User: The target is the biotin carboxyl carrier protein of acetyl-CoA carboxylase: MQQEELKELLAIFDQSTLTEFDLKDGTFELYFNKTAAARSQAGQVNNTGQTQAAEPTVEPTANTQTTTQQTVQSVQAQTTETAKETVAGTDIVSPIVGVVYLRPAPEKEDFKKVGDHVEAGEVVCIVEAMKVMNEITSDVSGEIVEVLVENEQVVEFDQPLFRVKEG

The starting design is a 63-residue minibinder: SNYRPVRIVLAGRSFMFRIYDLLEARTFDELRRFLREVIEGYGVTGLTDNDVLVVYRAVESLR

The two are predicted to dock like this:
Amino acid sequence: MQQEELKELLAIFDQSTLTEFDLKDGTFELYFNKTAAARSQAGQVNNTGQTQAAEPTVEPTANTQTTTQQTVQSVQAQTTETAKETVAGTDIVSPIVGVVYLRPAPEKEDFKKVGDHVEAGEVVCIVEAMKVMNEITSDVSGEIVEVLVENEQVVEFDQPLFRVKEG
Amino acid sequence: SNYRPVRIVLAGRSFMFRIYDLLEARTFDELRRFLREVIEGYGVTGLTDNDVLVVYRAVESLR
Repeated sequence: MQQEELKELLAIFDQSTLTEFDLKDGTFELYFNKTAAARSQAGQVNNTGQTQAAEPTVEPTANTQTTTQQTVQSVQAQTTETAKETVAGTDIVSPIVGVVYLRPAPEKEDFKKVGDHVEAGEVVCIVEAMKVMNEITSDVSGEIVEVLVENEQVVEFDQPLFRVKEG
Repeated sequence: SNYRPVRIVLAGRSFMFRIYDLLEARTFDELRRFLREVIEGYGVTGLTDNDVLVVYRAVESLR
């Protein structure tokens, strides 16, 4: 996306009633947000685009935070090792009726599998209904101990999808 | 890839679409109809032309 197109798009978004817009296409992501809640991080906004036009240079605590940082990942717990035991955990459930997809594409690996660590807020699967996809995220951090559904399975409201041992 | 999402938040409700489904609309009016039908199917009204235009221009830039 070219710089002029990005400026125009941002202007249209600013005049729209949308409060968030997020487009991901491969390694490209375009993210706009104008909610009050998002403001706590607004200064660090990082539209990491191939043609980012209005990159705020930076903004420290203050505001403009341009930092190109699509590669900056938080380091998570690194010492959590496997303890082999049967533990009850917290279930991640579906918020809607739909079809679950355990991977981003048929030829790709699953988002998560048994033994993987998950951080709170991290995507574990997608549930699609009526052309709308819903990314399912974990409410807790921990280890995936069980996958309770199969790819492309129809799931119901509140149906458990994953079990996570907190930690 | 079939996982190329576009997410919008309208009236406090989040909607996420595949880019593929959005690209099937070849004109602004087709996209407006599609978005209106889907979003109103979830009981949300208030989609404006500027809302549609954000999606339209963003998706068109990917051609």

Where does it sit?

Advisor: The binder's first strand pairs with the target strand from Thr19 to Lys24, and its second pairs with target Met133. Its second helix lies by target Met130, while its third covers a hydrophobic patch including target Ile12, Leu18 and Phe21. All structures and outcomes here come from computation, not measurement. Each round swaps binder residues in the template, meaning the best design so far.

User: Predict what Ile8 to Glu with Asp21 to Tyr does to target engagement.

Advisor: Much weaker engagement is predicted, so the template stays. Ile8 rests against target Leu18 and Phe21, and Asp21 forms a salt bridge with target Lys131. The variant cannot be placed reliably. Burying a charge at position 8 may be costly, but neither swap is tested alone.

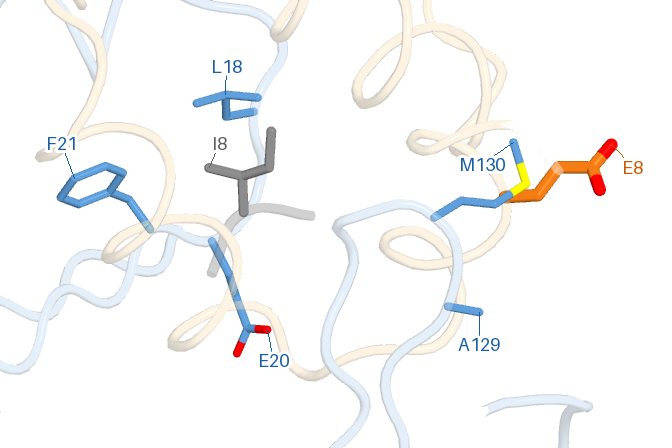
Ile8 to Glu laid onto the template's pose, with the old side chain gray, the new orange, and target Leu18, Glu20, Phe21, Ala129 and Met130 blue. Dashes in these pictures mark polar contacts in a single prediction; the text counts only contacts that most of the models share.

User: After Asn50 to Asp, does it bind more or less avidly?

Advisor: Apparently neither; predicted binding is about the same, and Asn50 stays. Both similarly sized side chains touch target Ser16, and the charge seems to add little.

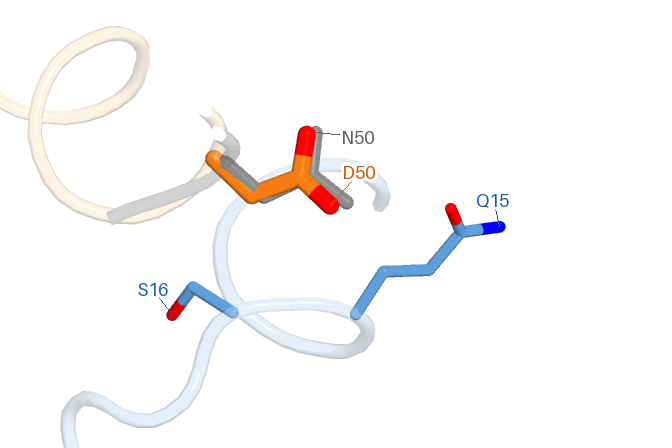
Asn50 to Asp, with target Gln15 and Ser16.

User: I need a binder at least as good as the template. Does Ile8 to Ala with Gly41 to Phe clear that bar?

Advisor: Yes, it is predicted to surpass it, and both swaps enter the template. Ala8 keeps target Leu18 but loses Phe21. Phe41 reaches target Met130, where glycine makes no lasting contact. Aromatic rings pack well against methionine, which may explain the gain, though this round cannot separate the swaps.

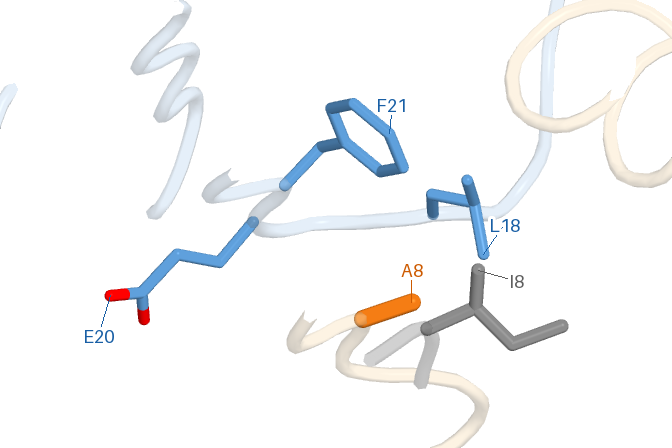
Ile8 to Ala, with target Leu18, Glu20 and Phe21.

User: I'm thinking about Arg4 to Leu with Leu62 to Met. Worth it?

Advisor: Probably not; binding is predicted to fall. Arg4 lies against target Lys24 and Asp25, while leucine keeps only the latter. Met62 retains leucine's contacts with target Leu23, Asp25 and Phe28. Losing a positive charge beside an aspartate is one possible cause.

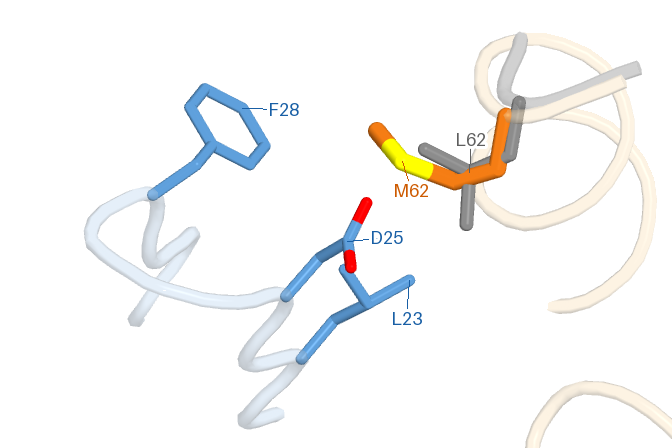
Leu62 to Met, with target Leu23, Asp25 and Phe28.

User: What does Tyr3 to Ala mean for engagement?

Advisor: Weaker engagement is expected. Tyr3, in a loop, leans on target Ala105 and Pro106. Alanine makes no stable contact, presumably because it lacks the reach.

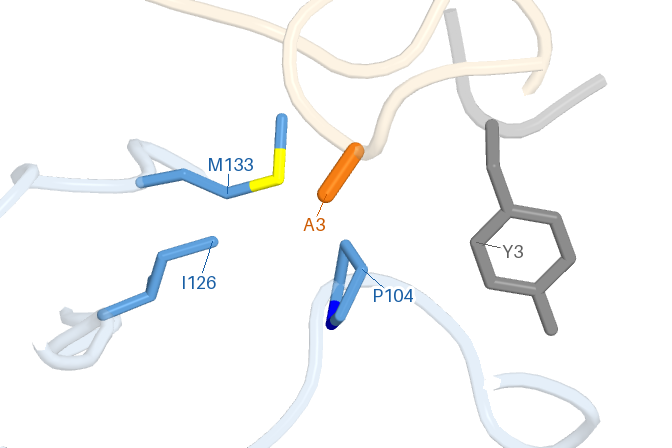
Tyr3 to Ala, the old binder laid onto the new pose, with target Pro104, Ile126 and Met133.

User: With Ala8 to Ile and Phe41 to Ala, is binding more or less avid?

Advisor: Less avid, the predictions suggest. Ile8 regains target Phe21, and Ala41 still touches target Met130, but binder Tyr42 loses its hydrogen bond to target Asn134. Restoring isoleucine apparently cannot make up for removing the ring.

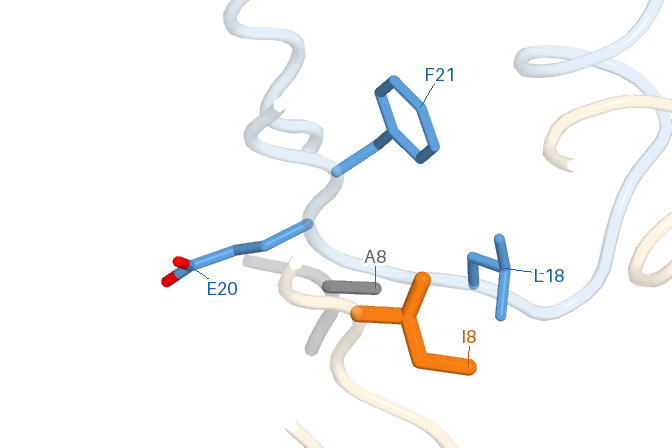
Ala8 to Ile, with target Leu18, Glu20 and Phe21.

User: Does Phe17 to Ile at least equal the template?

Advisor: Yes, it is predicted to match it, though Phe17 stays. Either second-strand residue sits against target Val132, so this hydrophobic contact seems not to require a ring.

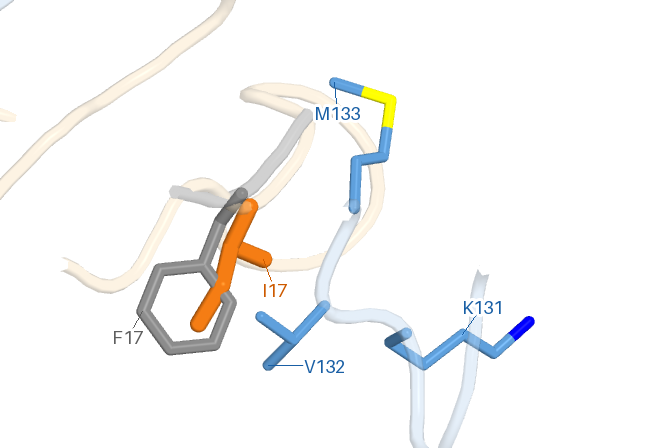
Phe17 to Ile, with target Lys131, Val132 and Met133.

User: Is Tyr3 to Met with Phe41 to Ile worth trying?

Advisor: Probably not; a large drop in binding is predicted. Met3 loses tyrosine's hold on target Ala105 and Pro106. Ile41 still meets target Met130, but binder Tyr42 loses its hydrogen bond to the backbone of target Ala129. Either missing ring could contribute.

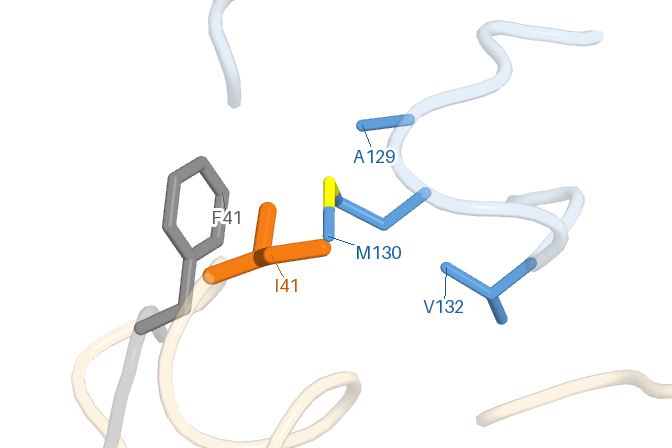
Phe41 to Ile, with target Ala129, Met130 and Val132.

User: Predict the consequence of Phe41 to His alone.

Advisor: Engagement is expected to be much weaker. Both rings contact target Met130, so the contacts leave the drop unexplained. Histidine may be too polar for that partner.

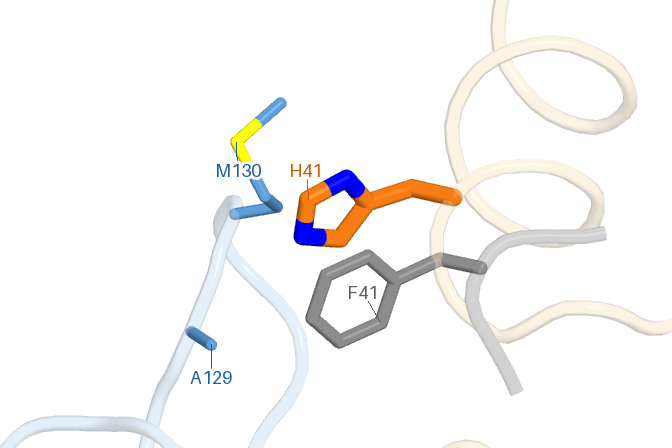
Phe41 to His, with target Ala129 and Met130.

User: Does Tyr42 to Glu make binding more or less avid?

Advisor: Far less avid, as modelled. Tyr42 touches target Val132 and hydrogen-bonds to target Asn134 and the Ala129 backbone. Glutamate keeps none of this, and binder Met16 loses its strand pairing with target Met133. The tyrosine appears to anchor this side of the interface.

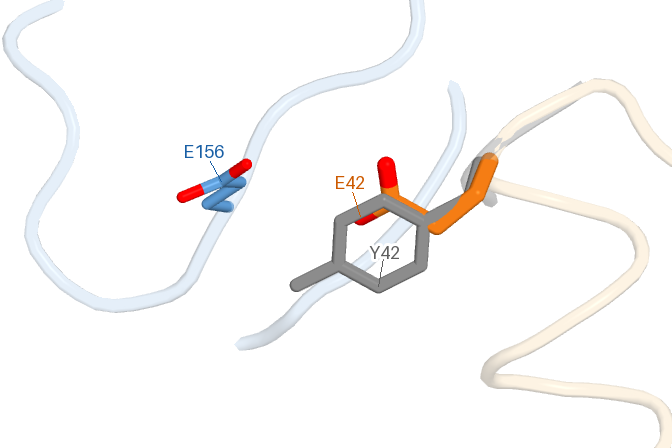
Tyr42 to Glu, the old binder laid onto the new pose, with target Glu156.

User: Does Tyr42 to Phe with Arg57 to Lys meet the template's standard?

Advisor: No, it is predicted to fall far short. Phe42 nestles against target Ile96, Ala129 and Val132 but lacks the hydroxyl for tyrosine's hydrogen bonds. Lys57 preserves the salt bridge to target Glu8, making the hydroxyl the likelier explanation.

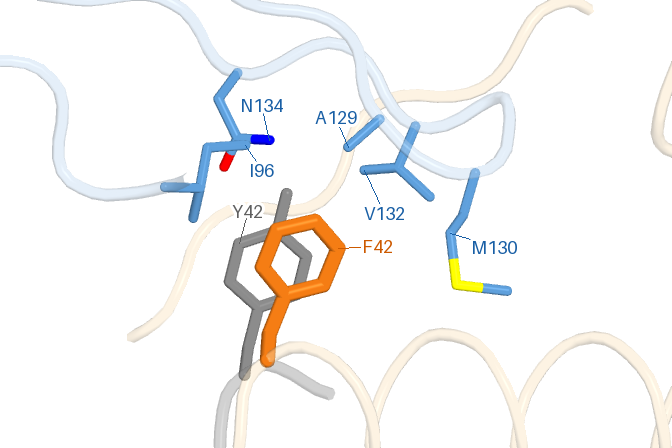
Tyr42 to Phe, with target Ile96, Ala129, Met130, Val132 and Asn134.

User: Would Arg57 to Phe pay off?

Advisor: Probably not; predicted binding falls sharply. This third-helix position trades its salt bridge with target Glu8 for contact with target Ile12. Hydrophobic packing seems a poor substitute for the charge pair.

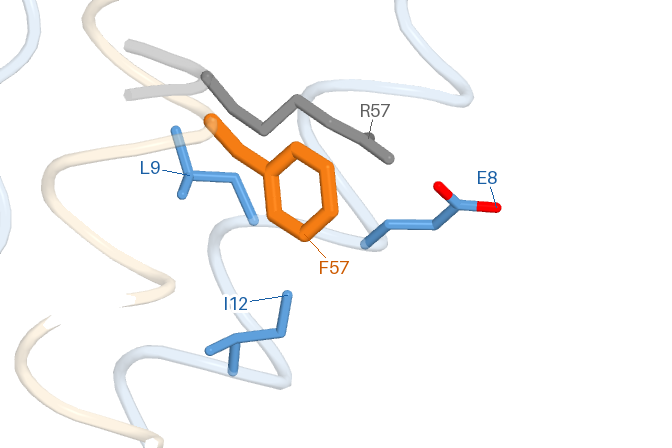
Arg57 to Phe, with target Glu8, Leu9 and Ile12.

User: How does engagement respond to Glu37 to Trp with Asp51 to Pro?

Advisor: It is predicted to weaken greatly. Glu37 only grazes target Met130, whereas Asp51 hydrogen-bonds to the backbone of target Thr17 and Leu18. No trustworthy pose emerges for the variant. Proline cannot replace that carboxylate, a plausible cause, although tryptophan may also interfere.

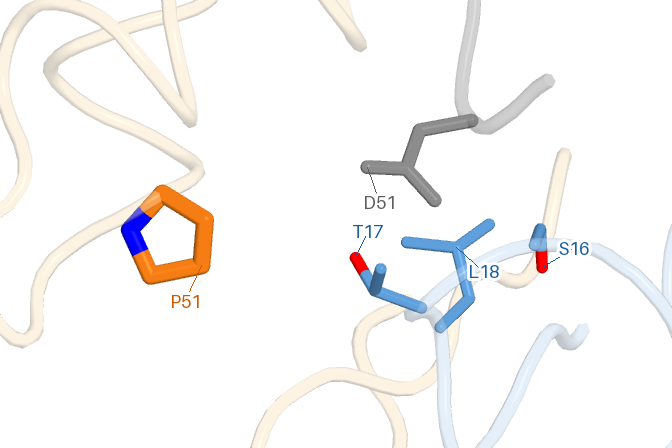
Asp51 to Pro laid onto the template's pose, with target Ser16, Thr17 and Leu18.

User: After Pro5 to Asp and Phe41 to Asn, is binding tighter or looser?

Advisor: Looser, by prediction. Asp5 makes a backbone hydrogen bond with target Lys24, which proline only brushes in the template. Asn41 stays against target Met130, but exchanging a hydrophobic ring for a small amide may outweigh that bond.

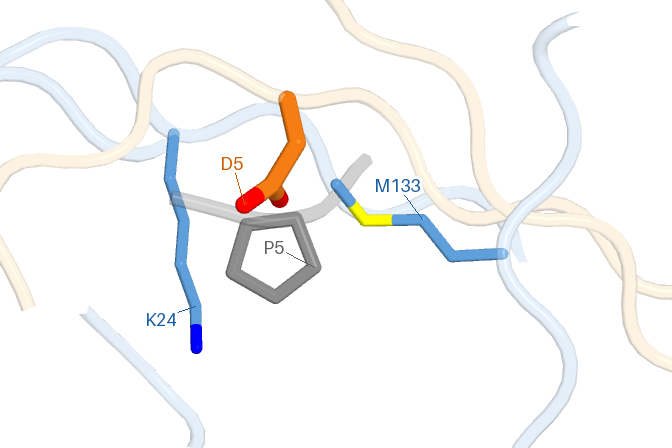
Pro5 to Asp, with target Lys24 and Met133.

User: Is Asp51 to Phe with Val55 to Ile at least as good as the template?

Advisor: No, its computed binding is far weaker. Phe51 touches target Leu18 but forfeits aspartate's hydrogen bonds to target Thr17 and Leu18. Position 55 hardly reaches target Phe21 either way, so the lost bonds probably matter more.

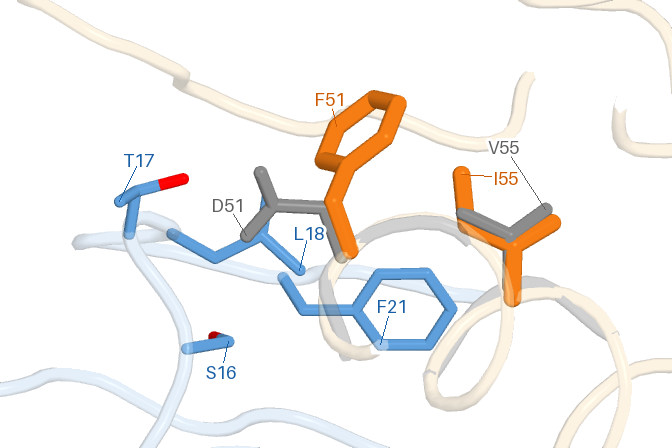
Asp51 to Phe and Val55 to Ile, with target Ser16, Thr17, Leu18 and Phe21.

User: I'm considering Ala58 to Leu. Worth it?

Advisor: Probably not; a steep loss of binding is expected. Alanine touches target Phe21, and leucine adds target Leu9 and Phe32. However, binder Arg7 loses its salt bridge to target Glu20, and binder Val9 its backbone bond to target Thr19. The extra bulk may displace the first strand.

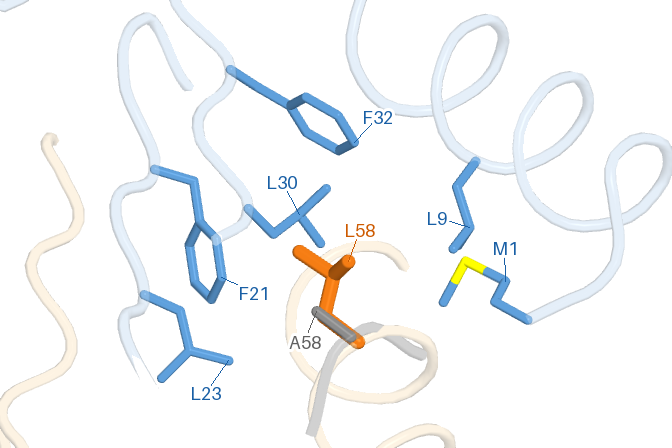
Ala58 to Leu, with target Met1, Leu9, Phe21, Leu23, Leu30 and Phe32.

User: Predict the effect of Phe34 to Tyr with Glu37 to Asp.

Advisor: Much weaker engagement is predicted. Phe34 lies against target Lys131, which tyrosine scarcely touches, and the shorter Asp37 loses a faint contact with target Met130. Binder Asp21 also loses its salt bridge to that lysine. Disturbed packing there may be responsible, through either swap.

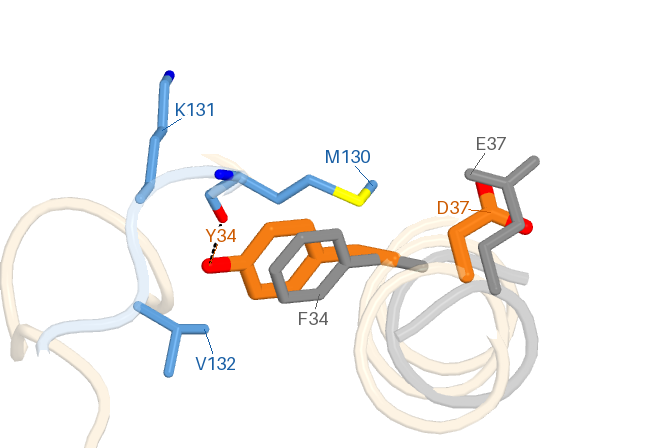
Phe34 to Tyr and Glu37 to Asp, with target Met130, Lys131 and Val132.

User: After Pro5 to Val, does it bind more or less avidly?

Advisor: More avidly, as modelled, and Val5 joins the template. Proline only skims target Asp22, Lys24 and Met133. Valine forms a backbone hydrogen bond with that lysine and packs against the methionine. It suits strands, and its hydrophobic side chain probably helps by adding a contact that Asp5 lacks.

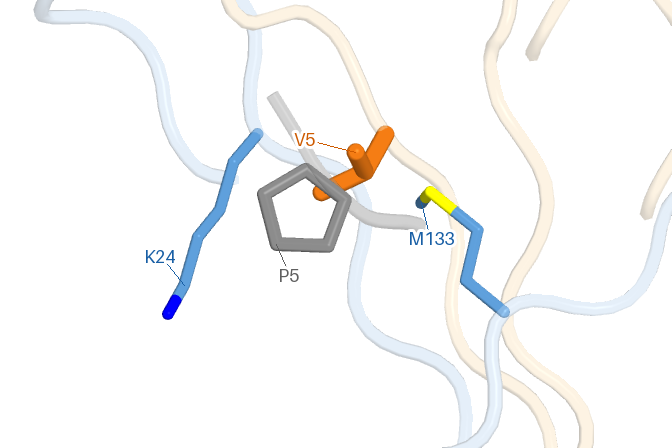
Pro5 to Val, with target Lys24 and Met133.

User: Does Arg57 to Lys alone clear the bar this template sets?

Advisor: Yes, it is predicted to match it, though Arg57 stays. Lysine keeps the salt bridge to target Glu8 and also touches target Ile12. This suggests that the drop in the earlier paired swap comes mainly from Tyr42 to Phe.

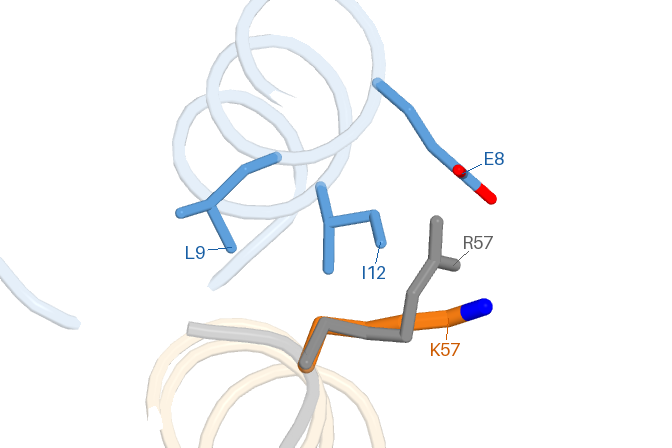
Arg57 to Lys, with target Glu8, Leu9 and Ile12.

User: Which design is best overall?

Advisor: The one carrying Pro5 to Val, Ile8 to Ala and Gly41 to Phe. It has a confidently modelled interface and is predicted to bind far better than the start: SNYRVVRAVLAGRSFMFRIYDLLEARTFDELRRFLREVIEFYGVTGLTDNDVLVVYRAVESLR

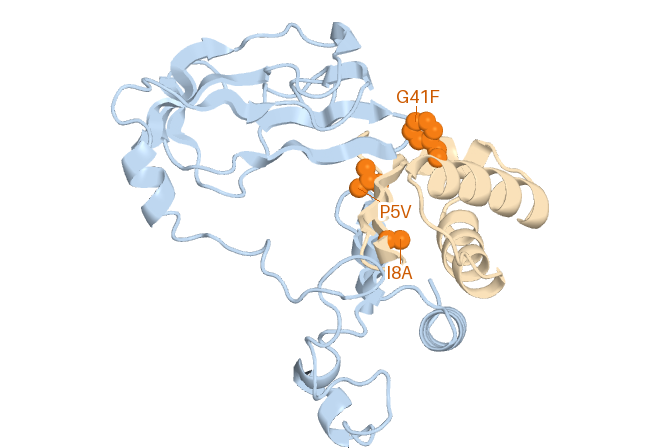
The whole final complex, target pale blue and binder pale orange, with the changed side chains Val5, Ala8 and Phe41 as orange spheres.

User: What does this target want from a binder?

Advisor: The predictions favor backbone pairing with both target strands, supported by valine at binder position 5 and tyrosine at 3. On the second helix, they favor a hydrophobic ring at 41 against target Met130, and Tyr42 with its hydroxyl for target Ala129 and Asn134. On the third, they favor Asp51 for the backbone of target Thr17 and Leu18, a positive charge at 57 for target Glu8, and a small residue at 58.

Binder position 17 tolerates isoleucine, and 50 tolerates aspartate. The predictions argue against polar residues at 41, bulk at 58 and removing the hydrogen-bonding groups at 42 or 51. The cases for keeping Asp51, Arg4 and Phe34, and for avoiding charge at 8, are less certain because they rest on paired swaps.